User: The target is a DUF4376 domain-containing protein from Rhodobacterales, and the binder is a 64-residue minibinder. What is the site like?

Target sequence: MPNIDLSQLVTAEDKATTARAAKYADLADLRWQRETGGLDLPDGLSVTTTREAQAQIASTVQNISAGLITEPVAWKLASGWADLTAAQITVIAGAVTDHVRCCFTAERNVAGQLAAQPGSLSGIDLDTIFGTAYAQAAQQWS

Starting binder sequence: MAEADLLVGIQFIFDIAFYDYPGASLRRITRIAERYFRRFFGRSLEQTRRLAREALRKRGLRLN

Folding the sequences together gives this model.
């Protein structure tokens, strides 16, 4: 006598689990795209926010603090070369850090919304909810 | 960091705050800029408030 078809029950559960996991992976990819997609500032200034750029900004702030480099610092922005003072670099580093914080806060917030949905996630527009959550994170301390 | 450099910093923060929050009241913009400045530069509320007033004054603005 064959076993009751538990393989179909396990397969159906695996597919449902996989579909929800795929949606969370799409969310993480969206967060990565927004995190690394650059940051626009006033007067047409644009800052690269790739992981390499994030690391370079952090390193430069550290090196200025340690006296290893002096201002003005020649800096390659997405908009072109600029000579920046320590204060200007500090503000740029802070803006980029806050941008990254908002991206991860938004991902966490949206993940919570997905977890609150007991059924299919297929109708959920991640771009819209992520954008709303990002804006909320940017304003949470005001 | 010298006071003049700190003023450059908070002026840049005001530029960003005006850019990011179009239509917000001057009081709200100023609170945002002060909170960013304190976070980024680690300075006292008293020094931050004084620098914010100076940054506004250089723009021809007052909170009164």
């Amino acid at each position: 006598m064959p076993n009751i078809d538990l393989s179909q029950l396990v397969t159906a559960e695996d597919k449902a689990t996989t579909a929800r996991a795929a949606k969370y992976a799409d969310l993480a990819d969206l967060r990565w795209q927004r995190e690394t997609g650059g940051l626009d500032l006033p007067d047409g200034l644009s800052v690269t926010t790739t992981r390499e750029a994030q690391a370079q900004i952090a390193s430069t702030v550290q090196n200025i603090s340690a006296g290893l480099i002096t201002e003005p610092v020649a800096w390659k922005l997405a908009s072109g070369w600029a000579d920046l003072t320590a204060a200007q670099i500090t503000v740029i580093a802070g803006a980029v850090t806050d941008h990254v914080r908002c991206c991860f806060t938004a991902e966490r917030n949206v993940a919570g919304q997905l977890a609150a949905q007991p059924g299919s996630l297929s109708g959920i527009d991640l771009d819209t909810i992520f954008g709303t959550a990002y804006a909320q994170a940017a304003q949470q301390w005001s | 960091m010298a006071e003049a450099d700190l003023l450059v910093g908070i002026q840049f923060i005001f530029d960003i705050a005006f850019y990011d929050y179009p239509g917000a009241s001057l009081r709200r913009i100023t609170r945002i800029a002060e909170r960013y400045f304190r976070r980024f530069f680690g300075r006292s509320l008293e020094q931050t408030r004084r620098l914010a007033r100076e940054a506004l004054r250089k723009r021809g603005l007052r909170l009164n």

Reply: The site combines a largely nonpolar helical surface around the target's Val91, a neighboring strand carrying Leu41 and Pro42, the acidic Asp98, and the end of the chain around Trp141. The binder meets it mainly with two helices. All structures and outcomes here are computed predictions, not measurements, and real binding may differ.

User: What does the binder mutation Tyr19Ile do?

Reply: Tyr19, in the first helix, rests against the target's Leu41 and Pro42. The mutant scores below the starting design, which remains the baseline, meaning the best design so far. Ile19 keeps only Pro42, which the binder's Phe12 and Asp15 now also touch. A flat ring probably covers this strand better than a branched side chain.

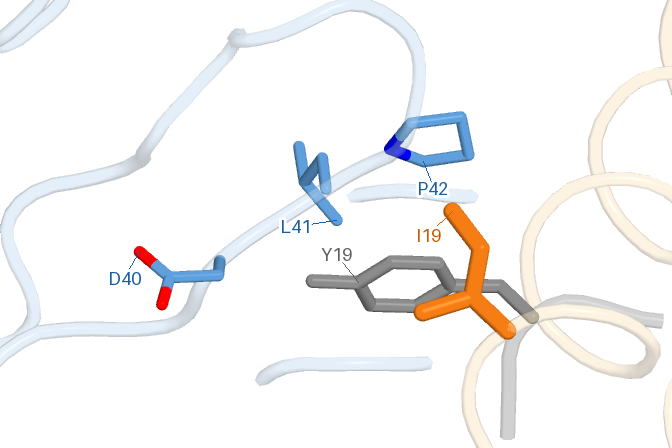
Tyr19Ile near the target's Asp40, Leu41 and Pro42, with the old side chain gray, the new one orange and target residues blue. These views use one predicted model apiece and draw its polar contacts as dashes; the description keeps to bonds found in a majority of the models.

User: And Arg35Tyr, in the second helix?

Reply: Arg35 lies against the target's Trp141 and hydrogen bonds to its backbone. The predicted effect is strongly negative, and the mutant cannot be placed reliably on the target. A rigid ring may be unable to reproduce arginine's flexible reach to that backbone.

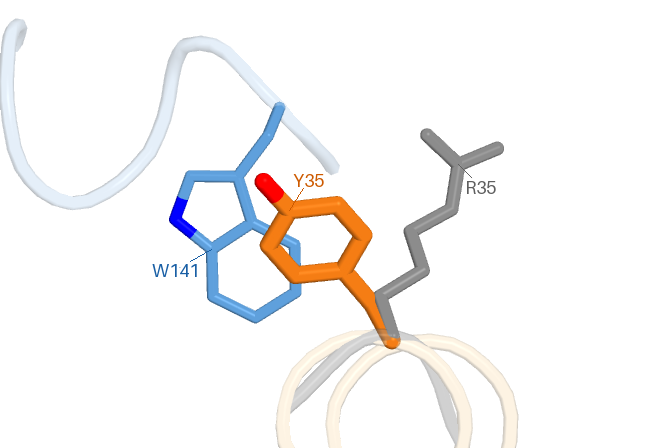
Arg35Tyr, overlaid on the baseline's pose, beside the target's Trp141.

User: What about Tyr36Asn, next door?

Reply: Tyr36 touches the target's Asp98 and Trp141 and makes a hydrogen bond to Asp98. This mutant scores far below the baseline, with no dependable bound arrangement. Asparagine can form hydrogen bonds too, but it is probably too short to span the gap.

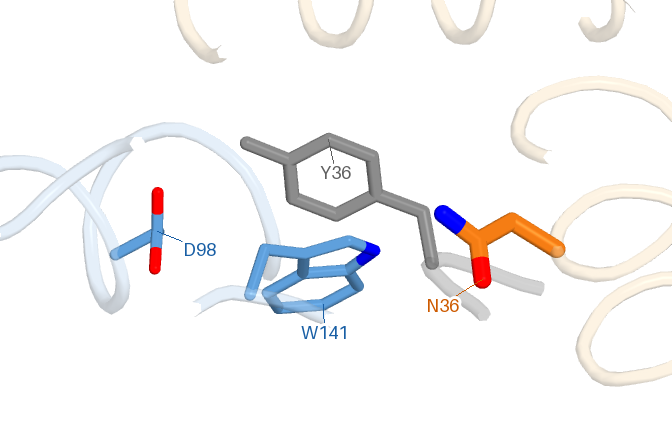
Tyr36Asn with the target's Asp98 and Trp141.

User: How does Arg28Ala fare?

Reply: Arg28, in the second helix, only grazes the target's Gln139 and Ser142. The predicted effect is large and negative. Ala28 makes no lasting contact with the target, and the loss of such light contacts does not explain so large a drop.

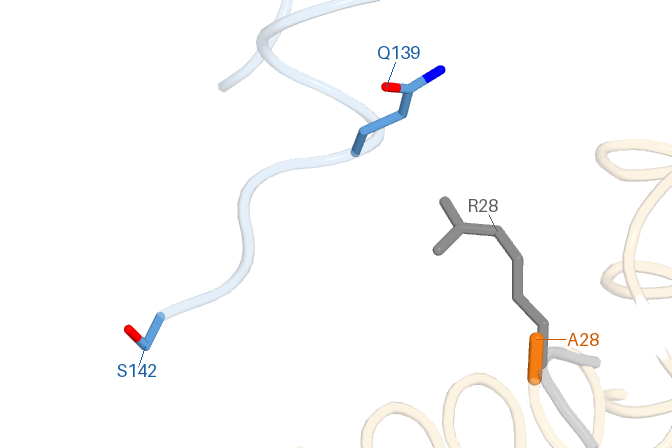
Arg28Ala near the target's Gln139 and Ser142.

User: What happens with Val8Asn and Phe40Tyr together?

Reply: Val8, in the first helix, brushes the target's Thr85 and Gln88, while Phe40, in the second, sits on Val91 and Gly94. The mutant scores above the baseline, and both mutations are carried forward.

Asn8 has no stable partner on the target. Tyr40 keeps the ring's contacts, reaches Asp98, and hydrogen bonds to that residue and to the backbone of Gly94 and Ala95. Meanwhile the binder's Tyr36 lets go of Asp98, and its Arg35 no longer lies against Trp141. The added hydroxyl is a plausible source of the gain, although this mutant cannot separate the two mutations.

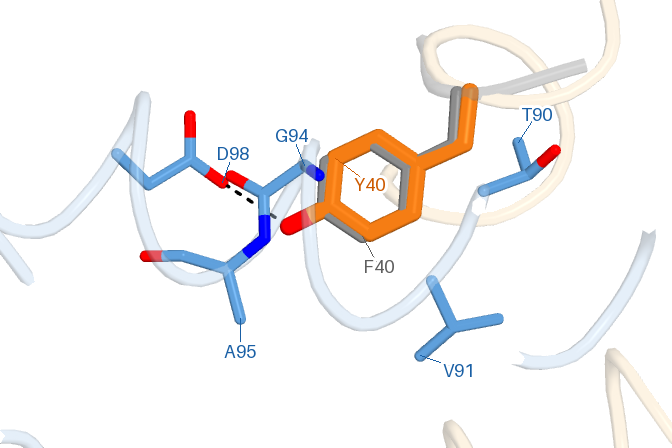
Phe40Tyr among the target's Thr90, Val91, Gly94, Ala95 and Asp98.

User: What does Ala2Ser do on that baseline?

Reply: Ala2, in the binder's opening loop, has no persistent contact with the target. The predicted effect is positive, so Ser2 joins the baseline. Serine has no persistent contact either, which leaves the gain unexplained by the interface.

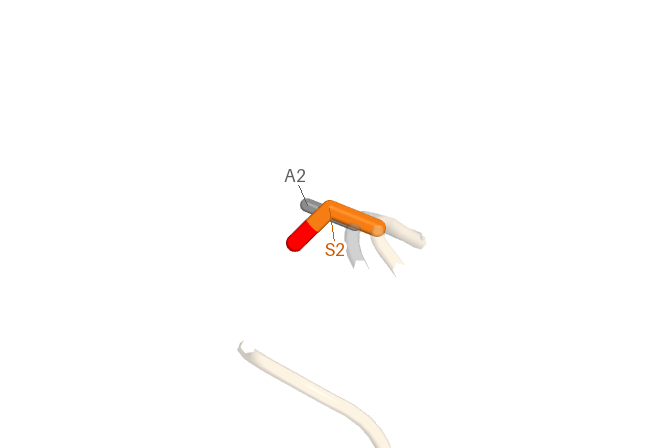
Ala2Ser, with no target residue close enough to be drawn.

User: And Ile13Tyr combined with Arg39His?

Reply: Ile13, in the first helix, touches the target's Val91. Arg39, in the second, forms a salt bridge with Asp98 and a hydrogen bond to the Trp141 backbone, while sitting near the target's similarly charged Arg101. The pair scores far below the baseline, and its placement is uncertain. Histidine, shorter and mostly neutral, would probably lose the salt bridge, and tyrosine may crowd Val91. Either or both could be responsible.

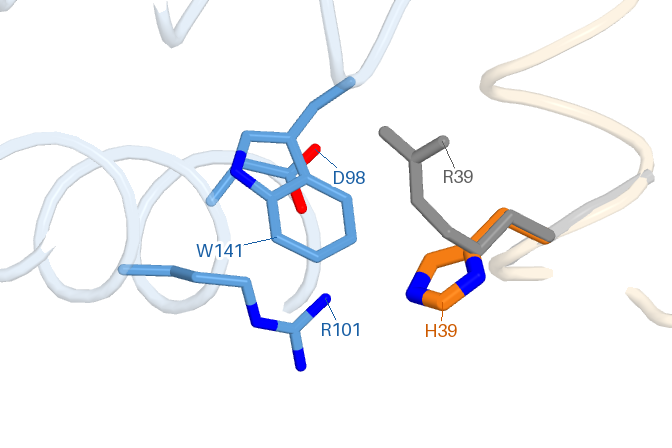
Arg39His, overlaid on the baseline's pose, with the target's Asp98, Arg101 and Trp141.

User: What about Tyr40Leu?

Reply: Tyr40 covers the target's Val91, Gly94 and Asp98, with hydrogen bonds to Asp98 and the nearby backbone. The predicted effect is strongly negative. Leu40 touches only Thr90 and Val91, and the binder's Arg39 loses its salt bridge, although its Tyr36 picks up Gly94 and the Ala95 backbone. Leucine is nonpolar but has neither ring nor hydroxyl, which suggests that this spot needs reach and hydrogen bonding as well.

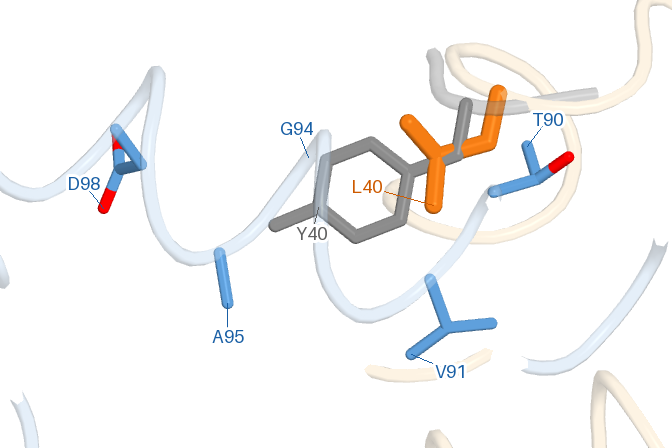
Tyr40Leu beside the target's Thr90, Val91, Gly94, Ala95 and Asp98.

User: How do Asp15Asn and Phe41Trp do as a pair?

Reply: Asp15, in the first helix, touches the target's Pro42 and lies near Asp43, another negative charge. Phe41, in the second, nestles against Ala87, Thr90 and Val91. The mutant scores far below the baseline and has no trustworthy position on the target. Tryptophan may be too bulky for that patch, or the charge of Asp15 may matter, but their effects cannot be told apart.

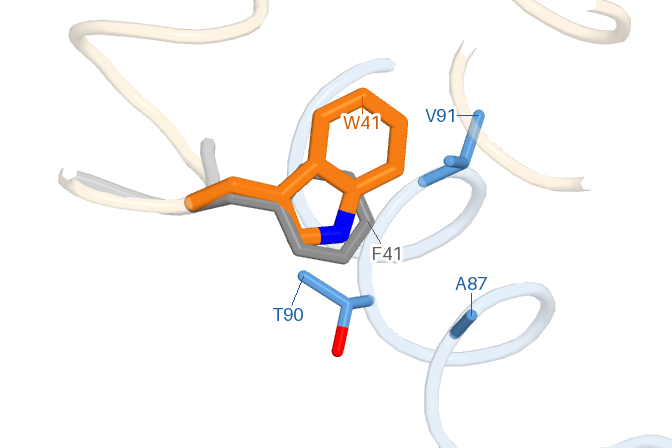
Phe41Trp, overlaid on the baseline's pose, with the target's Ala87, Thr90 and Val91.

User: What is predicted for Phe12Ile?

Reply: Phe12, in the first helix, fits among the target's Leu45, Gln88, Val91 and Ile92. The mutation has a large negative predicted effect. Ile12 keeps Gln88 and Val91 but misses Leu45 and Ile92. Elsewhere, the binder's Tyr19 loses Leu41, and its Tyr21 loses a hydrogen bond to the target's Ala138 backbone. The smaller side chain seems to underfill a hydrophobic pocket, perhaps shifting the binder.

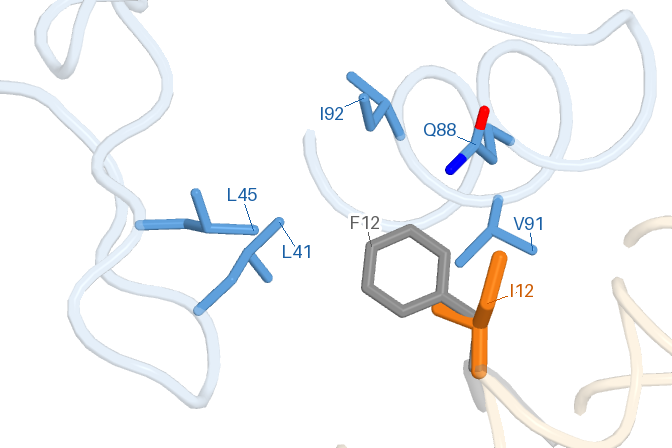
Phe12Ile among the target's Leu41, Leu45, Gln88, Val91 and Ile92.

User: And Asp15Val with Ile32Tyr?

Reply: Asp15 sits against the target's Pro42, close to Asp43, and Ile32, in the second helix, touches Ser142. This mutant scores far below the baseline, with no clear binding geometry. Valine tends to suit helices poorly, and tyrosine may crowd the end of the target chain, but neither mutation can be singled out.

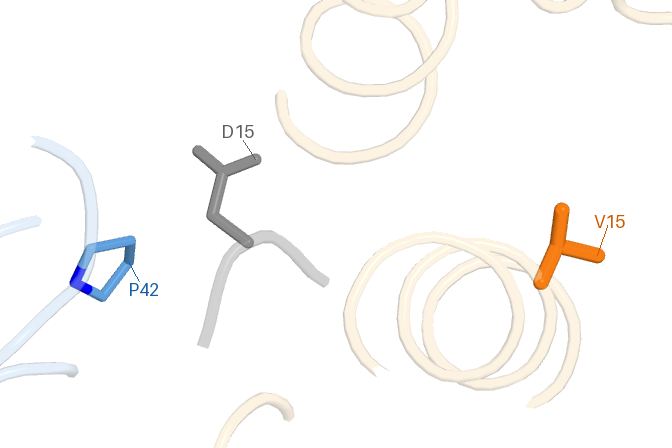
Asp15Val, overlaid on the baseline's pose, next to the target's Pro42.

User: What about Asp15Arg alone?

Reply: Asp15 again starts out touching Pro42, with the target's Asp43 nearby. The predicted effect is strongly negative, and the bound arrangement becomes uncertain. A positive charge might be expected to attract Asp43, so simple charge pairing does not explain this. Every mutant that replaces Asp15 falls far behind, hinting that aspartate has some structural role, though only this one changes it alone.

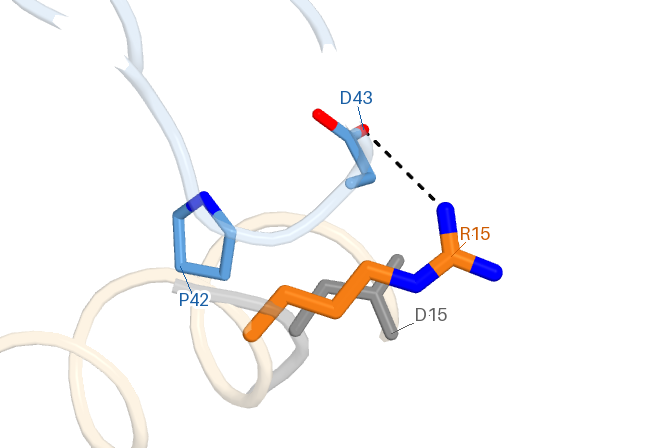
Asp15Arg near the target's Pro42 and Asp43.

User: How does Phe12Trp compare with the baseline?

Reply: Phe12 occupies the pocket lined by the target's Leu45, Gln88, Val91 and Ile92. The mutant scores below the baseline. Trp12 keeps all those partners, and the binder's Asn8 gains a hydrogen bond to Gln88, so the contacts do not account for the loss. Since isoleucine costs more, the pocket may prefer an aromatic ring, ideally of phenylalanine's size.

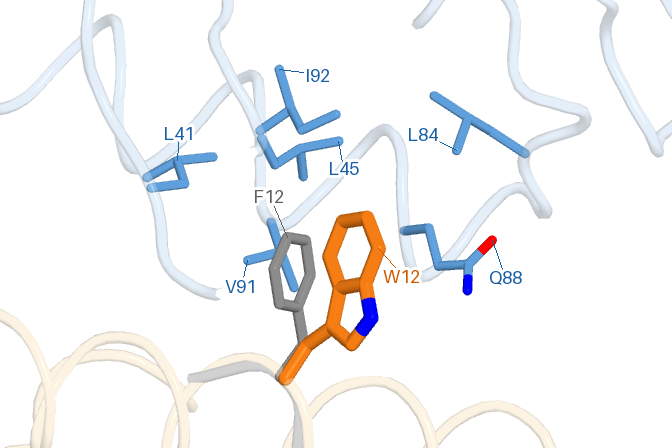
Phe12Trp among the target's Leu41, Leu45, Leu84, Gln88, Val91 and Ile92.

User: What does Asp5Leu do?

Reply: Asp5, early in the first helix, lies close to the target's Glu71, which is also negative. The predicted effect is large and negative. Leu5 touches Glu71 and Ala87, but the binder's Met1 loses Ala86 and Ala87, and its Tyr21 loses the hydrogen bond to Ala138. Leucine may displace Met1 and disturb the fit, outweighing any relief from repulsion.

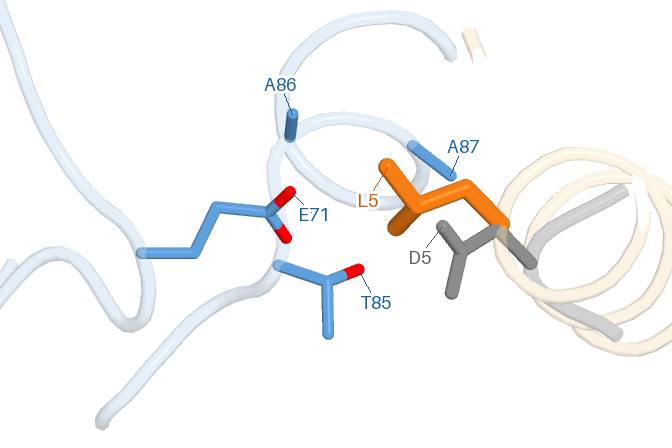
Asp5Leu with the target's Glu71, Thr85, Ala86 and Ala87.

User: And Tyr36Lys?

Reply: In the current baseline, Tyr36 touches only the target's Ser142. The mutant scores above the baseline and takes its place. Lys36 touches the same serine, so no new contact explains the gain. Its positive charge may complement the nearby Asp98, and its length may preserve a reach that asparagine lacks. The surroundings also differ: Tyr36Asn removes a hydrogen bond to Asp98, whereas here Tyr40 already supplies one.

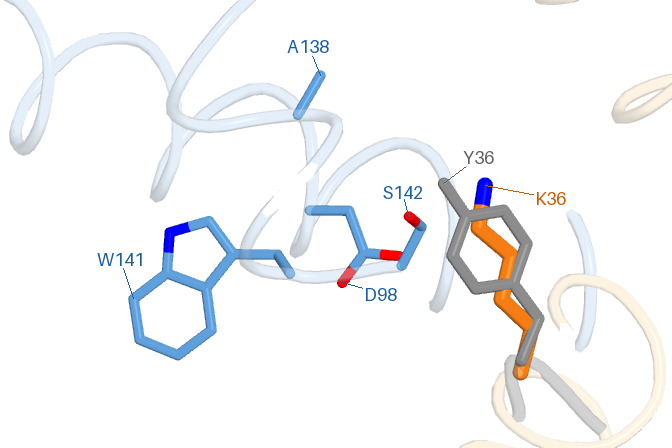
Tyr36Lys near the target's Asp98, Ala138, Trp141 and Ser142.

User: What happens with Tyr40His?

Reply: Tyr40 lies across the target's Val91, Gly94 and Asp98, hydrogen bonding to Asp98 and the Gly94 backbone. The predicted effect is negative. His40 retains only its packing against Gly94. The binder's Arg28 gains a hydrogen bond to Gln139 and its Lys36 a salt bridge with Asp98, but these do not appear to compensate. The smaller ring probably cannot stretch from Val91 to Asp98.

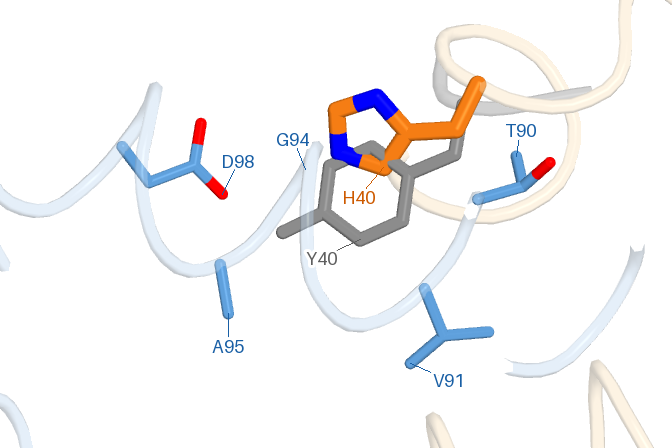
Tyr40His among the target's Thr90, Val91, Gly94, Ala95 and Asp98.

User: How about Tyr19His?

Reply: Tyr19 still rests on the target's Leu41 and Pro42. The mutant scores about level with the baseline, so tyrosine stays. His19 keeps both contacts, while the binder's Asp15 touches Pro42 and its Lys36 forms a salt bridge with Asp98. Taken with Tyr19Ile, this suggests that a flat ring matters more here than tyrosine's hydroxyl.

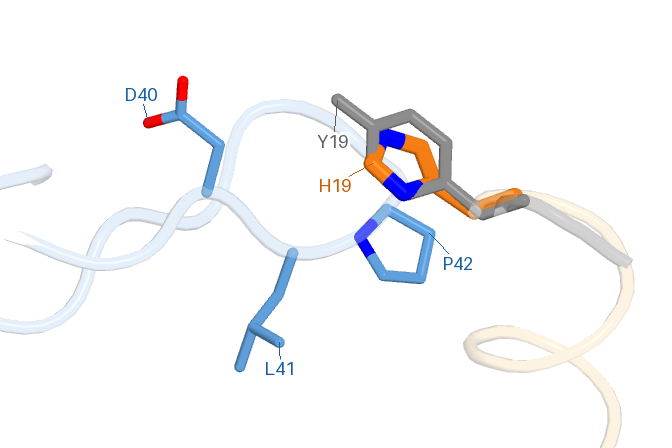
Tyr19His beside the target's Asp40, Leu41 and Pro42.

User: Which design ranks highest overall?

Reply: The one carrying Ala2Ser, Val8Asn, Tyr36Lys and Phe40Tyr. It scores far above the starting design, and its interface is predicted with confidence.

Its sequence is: MSEADLLNGIQFIFDIAFYDYPGASLRRITRIAERKFRRYFGRSLEQTRRLAREALRKRGLRLN

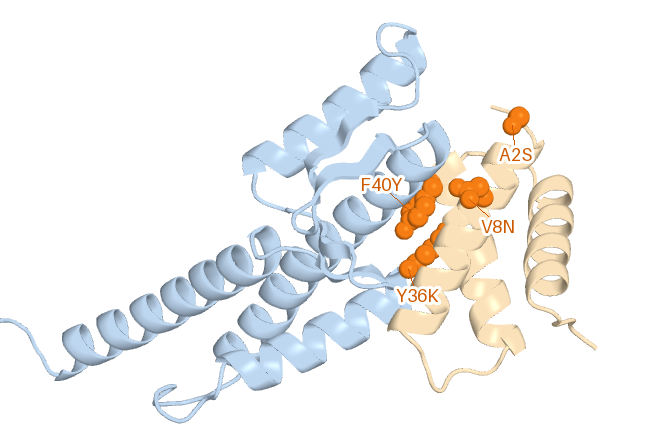
The whole final complex, with the target pale blue, the binder pale orange and the side chains that differ from the start as orange spheres.

User: So what does this target want from a binder?

Reply: The predictions favor a hydrophobic core around the target's Val91, supplied by the binder's Phe12, Ile13, Tyr40 and Phe41. Position 12 does best with phenylalanine, ahead of tryptophan and well ahead of isoleucine. Position 40 favors tyrosine, whose ring covers the target helix while it hydrogen bonds to Asp98. Over the target's Leu41 and Pro42, the binder places Ile16 and does best with a flat ring at position 19, either tyrosine or histidine.

Toward Asp98 and the end of the target chain, the predictions favor long, positively charged side chains: Arg28, Arg35, Lys36 alongside Tyr40, and probably Arg39. Ser2 is also favored, for no visible reason.

They disfavor shortening positions 28 or 36, putting tyrosine at 35, and making the swaps Asp5Leu or Asp15Arg, even though both aspartates sit near acidic target residues. Larger rings at positions 13, 32 and 41 also look risky, though that evidence comes only from paired mutations.